Researcher: The target is the bacterial (NiFe) hydrogenase maturation protein HypC: MCLAIPAKVVTIDRSMAKVDMMGNERVVSIDLVPEVTIGEYVLVHAGFAIGIIDAESAKETEELLLEVAMAYEEE

The starting antibody Fv, numbered sequentially along its heavy (HC) and light (LC) chains, is: VH: EVKLVESGPELKKPGETVKISCKASGFTDTLYTTNWVKQAPGKGLKWMGWIFDGIGMPTYADDFKGRFAFSLETSASTAYLQINNLKNEDTATYFCARLNLNNFYFEYWGQGTTLTVSS VL: DIVMTQAPATLSVTPGDRVSLSCRASQSVGRLFYWYQQKSHESPRLLLKYRTKRESGIPSRFSGSGSGSDFTLTINSVEPEDVGMYYCQNTLGDTATFGGGTKLEIK

Structure prediction before any mutation:
Amino acid sequence: MCLAIPAKVVTIDRSMAKVDMMGNERVVSIDLVPEVTIGEYVLVHAGFAIGIIDAESAKETEELLLEVAMAYEEE
Amino acid sequence: EVKLVESGPELKKPGETVKISCKASGFTDTLYTTNWVKQAPGKGLKWMGWIFDGIGMPTYADDFKGRFAFSLETSASTAYLQINNLKNEDTATYFCARLNLNNFYFEYWGQGTTLTVSS
Amino acid sequence: DIVMTQAPATLSVTPGDRVSLSCRASQSVGRLFYWYQQKSHESPRLLLKYRTKRESGIPSRFSGSGSGSDFTLTINSVEPEDVGMYYCQNTLGDTATFGGGTKLEIK
């Protein structure tokens, strides 16, 4: 749906991570950001973490995306 | 001093190939896509697609799947738009623009590259 | 894909007029909606982000309104330097569609 979705890294297993993506658990590849650590935020596209972002940026992006998601659910 | 600088004007014939560059400077380690936008003479802005900075994965708008290719030269902080088998309707100004992946709008624009395709 | 429809195509005004430009999206786009201005022979510049928020350096005579899929750009008192093209845009999903534009000109 969206170009990039913020997610918080919960656990890491080799080249994969479980992330909290706007309240949903997902498994994503961290091959592109192998330096990421548990508790950091990443942007996710097409099953890949594509970059590391700070928590403030993640919250701002989540707020933008939640309004769109809530509008769809109400229809 | 954040800026995007595009290559100079191009004059081409139908059937030829052109490669337009967009050099970024003054940017720090932030996540961007480089977007390409076509504007034919007297016409509006038409989004052509984007390419992820660092990854080099392009996405093309439907009307631009085929003869158009986006690429990156990361060591030179430069994005490229290549148009193969040029046609008269490719005559336009081509802008590059950067979208920040945290806020989803085109924050920075290149100055535009004018392409003229004529027999 | 999301279709962005702008109206009117051309708006001829006198300086000092209050004018409104319309943009309708084919589906709800939330706050992922923007207005750009393009003066002759220049690159577009961002006027308003997230429907209503003025970009730094944009005069207060520019304001935005609307929600869901129906949006309006208002120029409270048109100045001669406002002549140019105005484009709406959304960045919902994996596309970044522009409207067809509204040309603002002085009578």

Modeller: Every structure and outcome here is computed, so predictions rather than assays decide each comparison.

Researcher: With HC W50V and LC Q27L/R31V/G93F, is predicted binding tightened or loosened?

Modeller: Loosened, by the look of it, so the starting design remains the baseline. There, HC W50 rests on target L3, LC R31 forms a salt bridge with target E67, and LC G93 makes backbone hydrogen bonds with target M1 and L3. Any of these could be disturbed, but the variant has no reliable pose to tell us which.

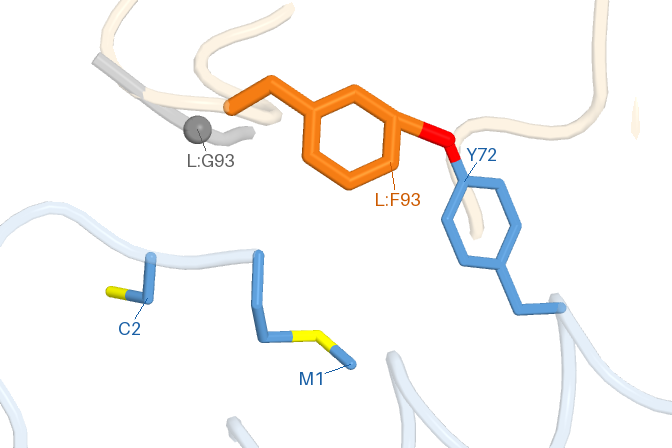
LC G93F is shown with the old residue in gray, the new in orange, and target M1, C2 and Y72 in blue. In every panel, a dashed line is a polar contact in that particular model; the text follows the consensus of the predictions, so the two can differ.

Researcher: Does HC N102V with LC R51G/L92V weaken the interaction?

Modeller: No, the predicted interaction is essentially unaffected, and the baseline stays. HC V102 adds contact with target S57, and LC V92 still meets target V68. The salt bridge from LC R51 to target E67 goes, as do the backbone bonds of LC G93. That bridge seems dispensable, though gains may mask losses.

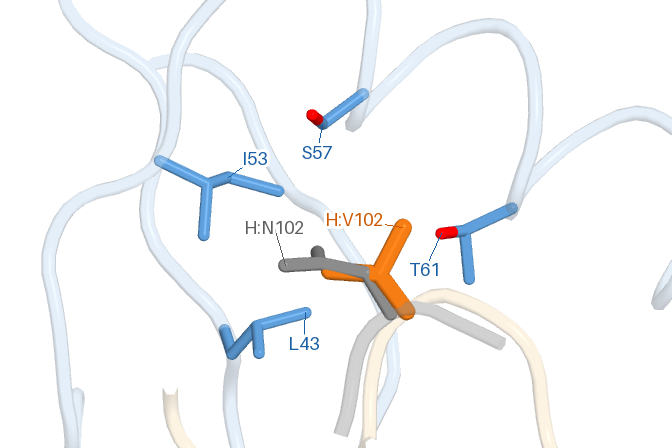
HC N102V is shown with target L43, I53, S57 and T61.

Researcher: Would HC N102V alone bind less well than the baseline?

Modeller: No, about as well in the prediction, so it is not kept. This CDR-H3 residue bonds to target T61 through its backbone, which valine preserves. The added contact with target S57 may be offset elsewhere, as LC G93 loses its bond to target L3.

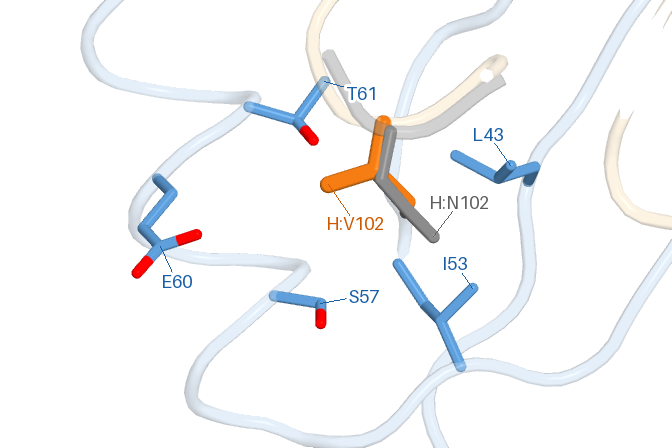
HC N102V appears beside target S57, E60 and T61.

Researcher: Does HC F104E impair binding?

Modeller: Yes, predicted binding is severely impaired, and the substitution is dropped. The CDR-H3 phenylalanine lies against target A4, T61 and L65, while the variant cannot be placed with confidence. Burying a carboxylate in this largely nonpolar patch is probably costly.

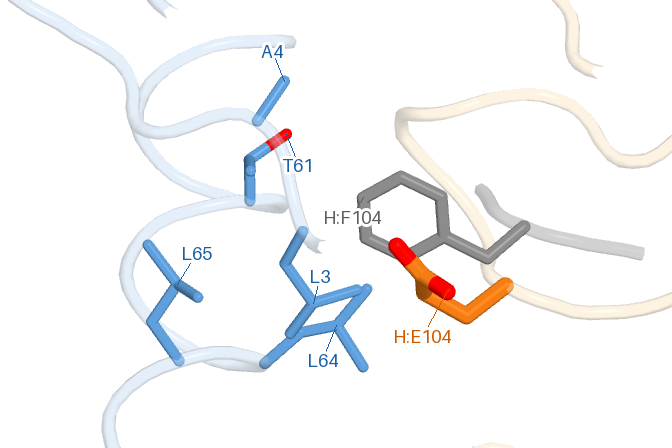
HC F104E is shown with target A4, T61 and L65.

Researcher: With HC T34I/F52I/D53I/G54V, is binding tightened or loosened?

Modeller: Tightened, according to the prediction, and this becomes the baseline. In CDR-H2, HC I52 keeps the old ring's contacts with target L3 and H45, while HC V54 takes over target I50 from HC positions 52 and 55. HC positions 34 and 53 have no stable target contact before or after. Aliphatic side chains may fit this hydrophobic strand surface well, but no single substitution can take the credit.

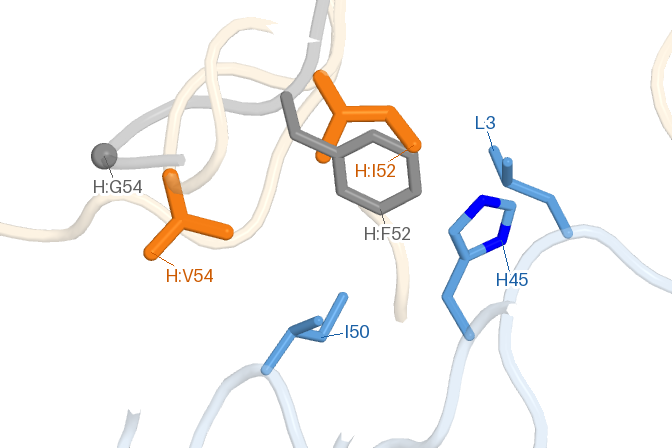
HC F52I/G54V is shown with target L3, H45 and I50.

Researcher: Does HC M57E weaken the interaction?

Modeller: No, the modelled interaction hardly changes, and the baseline stands. The CDR-H2 methionine only grazes target H45, whereas glutamate hydrogen-bonds to it. Such a bond competes with water and may be worth little. HC F104 also loses contact with target L65.

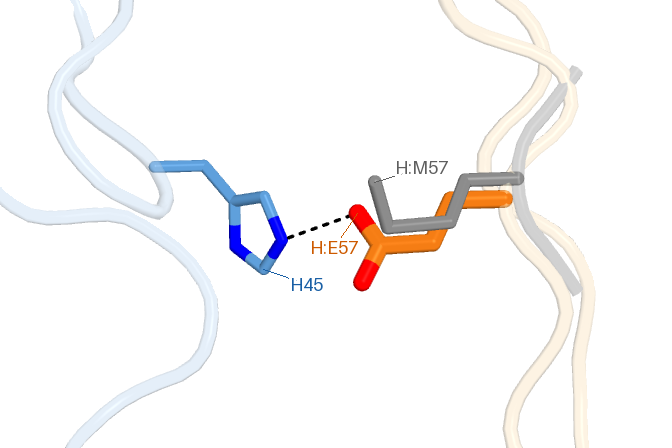
HC M57E appears beside target H45.

Researcher: Would the HC N102V/N103K/F104L variant bind less well than the baseline?

Modeller: No, it is predicted to bind better, and all three carry forward. HC V102 adds target S57 and keeps its backbone bond to target T61, giving up the asparagine's side-chain bond. HC K103 only brushes target L64, as its predecessor does, and HC L104 touches target T61 and L65 more lightly than phenylalanine. These contacts do not clearly explain the gain. Since HC N102V alone is neutral in an earlier step, the other substitutions or the combination probably matter.

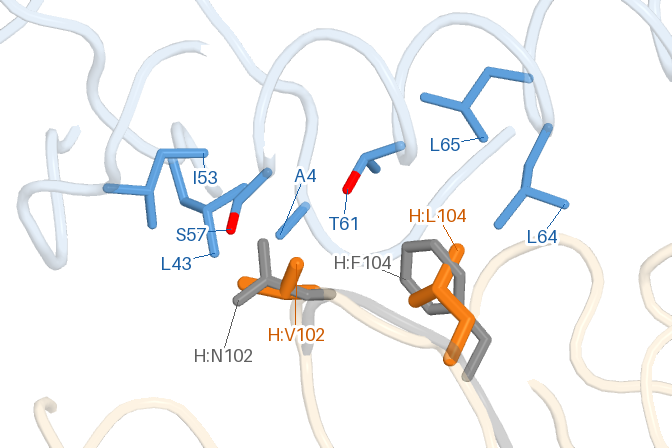
HC N102V/F104L is shown with target S57, T61, L64 and L65.

Researcher: Does HC I52L impair binding?

Modeller: No, predicted binding is left intact, and isoleucine stays. Leucine holds target H45 but lets go of target L3, suggesting that this position need not reach both.

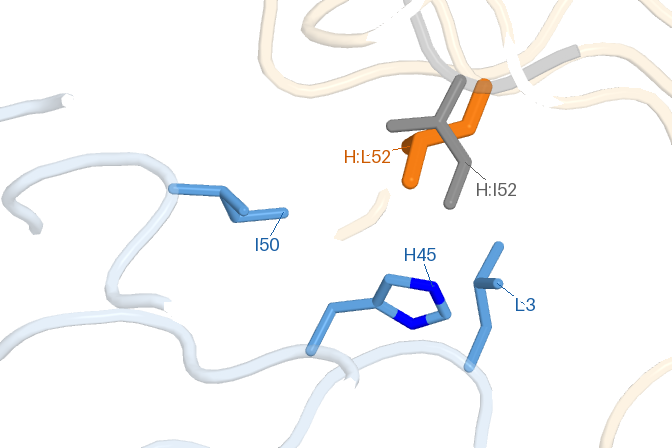
HC I52L is shown with target L3, H45 and I50.

Researcher: With LC R31Y/L32F/G93L, is binding tightened or loosened?

Modeller: Greatly loosened in the prediction, so the baseline holds. In CDR-L1, LC Y31 still lies on target L64 and E67 but cannot form the salt bridge, while LC F32 extends to target L65. In CDR-L3, LC L93 trades a backbone bond to target M1 for packing. LC S28 also loses target A71 and E75. The extra bulk seems a poor exchange for the polar bonds, though the three effects cannot be separated.

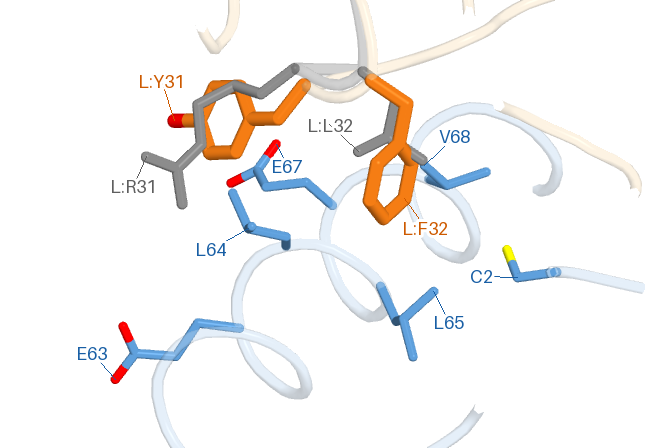
LC R31Y/L32F is shown with target L64, L65, E67 and V68.

Researcher: Does HC V102H weaken the interaction?

Modeller: No, the computed interaction is much the same, and valine stays. Histidine keeps the contact with target S57 and the backbone bond to target T61, and also reaches target L43. A position that works mainly through its backbone would explain this tolerance.

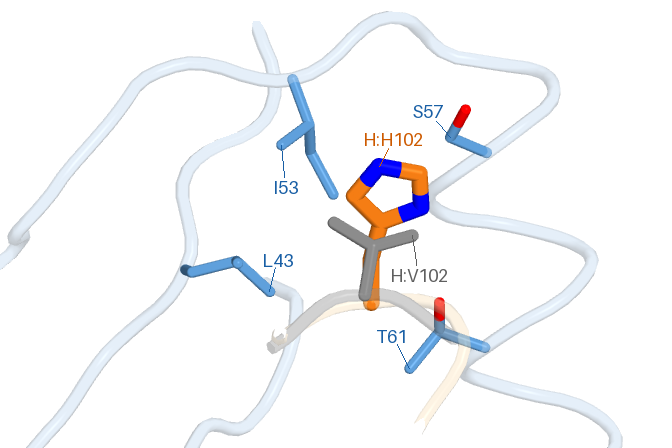
HC V102H appears beside target L43, S57 and T61.

Researcher: Would HC I52L/L104F with LC Y50F bind less well than the baseline?

Modeller: Yes, less well by prediction, so it is set aside. HC L52 again loses target L3, HC F104 settles against target T61, and LC F50 keeps target L64 without the hydroxyl. HC I52L is neutral alone, which points toward the other two or the combination, but the contacts reveal no clear cause.

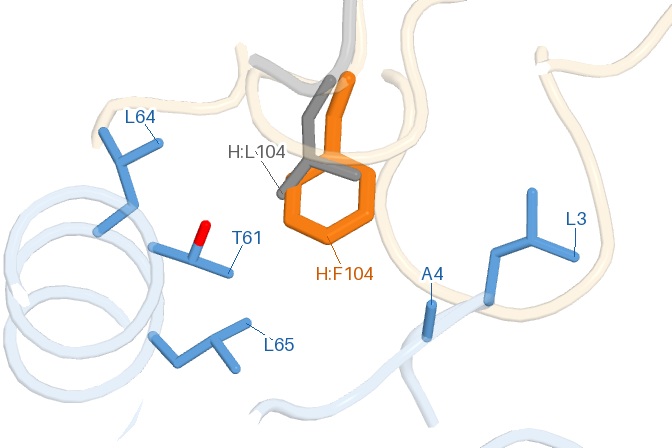
HC L104F is shown with target A4, T61 and L65.

Researcher: Does HC L31N/L99P with LC R31K/L32G impair binding?

Modeller: Yes, predicted binding is badly impaired, and none is kept. In the baseline, HC L31 in CDR-H1 covers target L43, I50 and G51, LC L32 covers target L64 and V68, and LC R31 pairs with target E67. Asparagine and glycine would remove hydrophobic contact from two separate patches, and proline might distort CDR-H3. With no trustworthy pose for the variant, this remains inference.

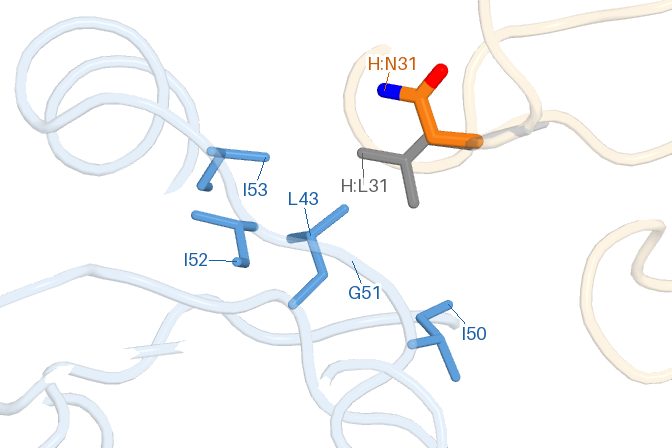
HC L31N is laid onto the earlier design's pose, beside target L43, I50 and G51.

Researcher: With HC V54I/L101D/V102T, is binding tightened or loosened?

Modeller: Sharply loosened, the prediction says, and the baseline is unchanged. HC L101 normally sits against target L3, so a charged aspartate there is a plausible cause. The other substitutions, near target I50 and S57, are chemically milder. Still, none is isolated, and the variant's placement is uncertain.

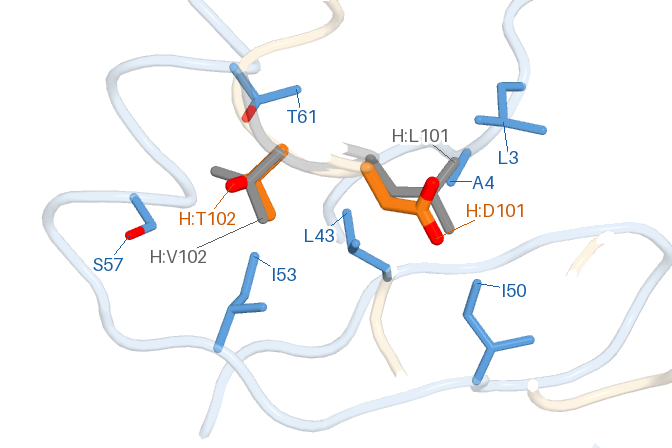
HC L101D/V102T is shown with target L3, A4, S57 and T61.

Researcher: Does HC I55K/M57N/L99I with LC G30L weaken the interaction?

Modeller: Yes, it greatly weakens the modelled interaction and is discarded. HC K55 presses closer to target L32 and I50, and LC L30 to target E67 and V68. However, HC N57 no longer brushes target H45, HC I52 loses target L3, and LC S28 loses target A71 and its backbone bond to target E75. A charge beside nonpolar residues, or a CDR-L1 reshaped without its glycine, may outweigh the added packing.

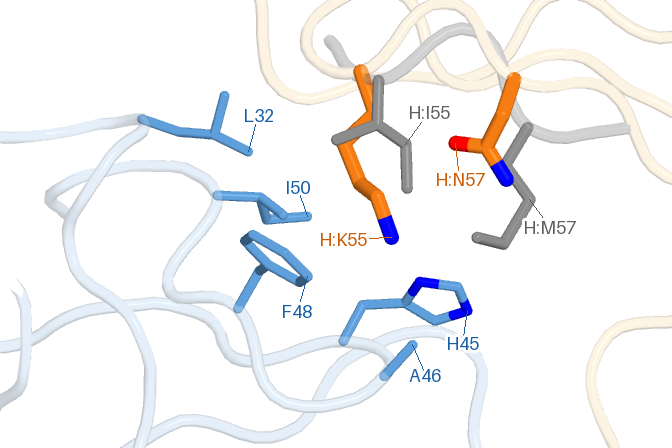
HC I55K/M57N is shown with target L32, H45 and I50.

Researcher: Would the LC L92V variant bind less well than the baseline?

Modeller: No, it is expected to bind better, and it becomes the baseline. The CDR-L3 leucine touches target V68 and Y72, while valine keeps only target V68. The smaller side chain may let the helix settle more comfortably, though the contacts do not show why. Its earlier neutral showing comes with other substitutions and a different baseline.

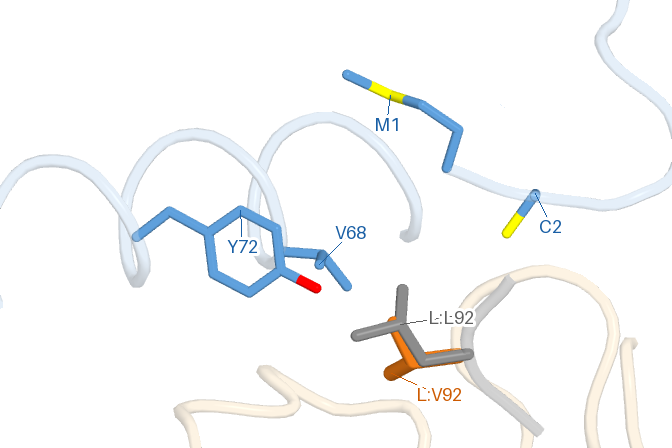
LC L92V appears beside target M1, C2, V68 and Y72.

Researcher: Does LC L32K impair binding?

Modeller: Yes, predicted binding is heavily impaired, so leucine stays. Lysine keeps target V68 but loses target L64, and hydrogen bonds from LC S28 to target E75 and from LC G93 to target M1 disappear. This hydrophobic face of the helix probably accommodates a charge poorly.

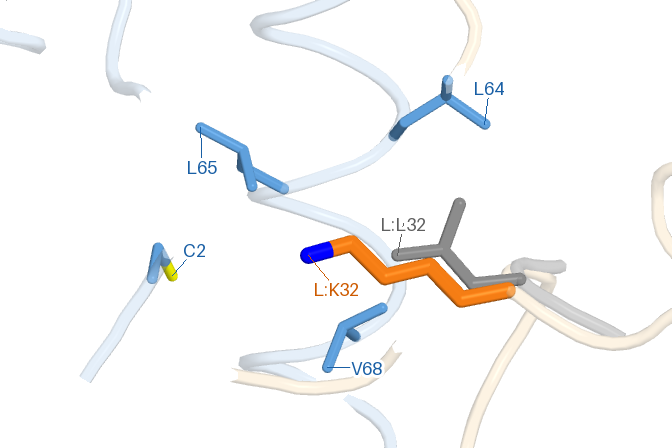
LC L32K is shown with target L64, L65 and V68.

Researcher: With HC I52L on this baseline, is binding tightened or loosened?

Modeller: Seemingly neither, as modelled, and it is not adopted. Leucine keeps target H45 and exchanges target L3 for target I50, while LC G93 loses its bond to target L3. Either aliphatic shape again appears acceptable.

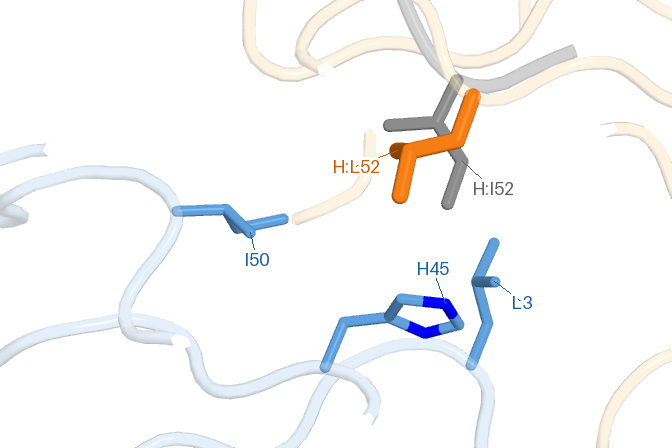
HC I52L appears beside target L3, H45 and I50.

Researcher: Which design is best overall?

Modeller: The one carrying HC T34I/F52I/D53I/G54V/N102V/N103K/F104L and LC L92V. It is predicted to bind far better than the start, with a confidently modelled interface. Its sequence is: VH: EVKLVESGPELKKPGETVKISCKASGFTDTLYTINWVKQAPGKGLKWMGWIIIVIGMPTYADDFKGRFAFSLETSASTAYLQINNLKNEDTATYFCARLNLVKLYFEYWGQGTTLTVSS VL: DIVMTQAPATLSVTPGDRVSLSCRASQSVGRLFYWYQQKSHESPRLLLKYRTKRESGIPSRFSGSGSGSDFTLTINSVEPEDVGMYYCQNTVGDTATFGGGTKLEIK

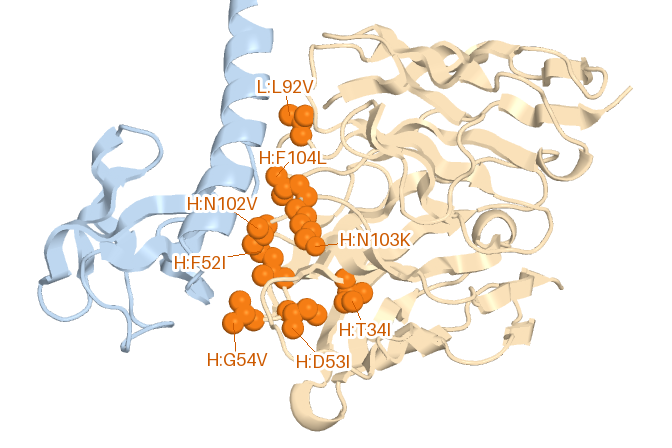
The whole final complex is shown with the target in pale blue, the binder in pale orange, and side chains that differ from the start as orange spheres.

Researcher: What does this target want from a binder?

Modeller: The predictions favor hydrophobic side chains on its N-terminus and strands: HC W50, I52 and L101 around target L3, and HC L31 and V54 on target I50. HC position 52 takes isoleucine or leucine. HC position 102 bonds to target T61 through its backbone and tolerates varied side chains, while HC position 104 should stay nonpolar.

Along the helix, they favor LC L32, Y50 and a compact V92 over target L64 and V68. The best design edges this patch with polar bonds: LC R31 to target E67, LC S28 to target E75, and the LC G93 backbone to target M1 and L3.

They argue most clearly against charge on the hydrophobic patches, as with HC F104E and LC L32K. Less certainly, because the evidence comes from combined substitutions, they disfavor polar residues at HC positions 31 and 101, lysine at HC position 55, replacing LC R31, and bulky side chains in place of LC G30 or G93.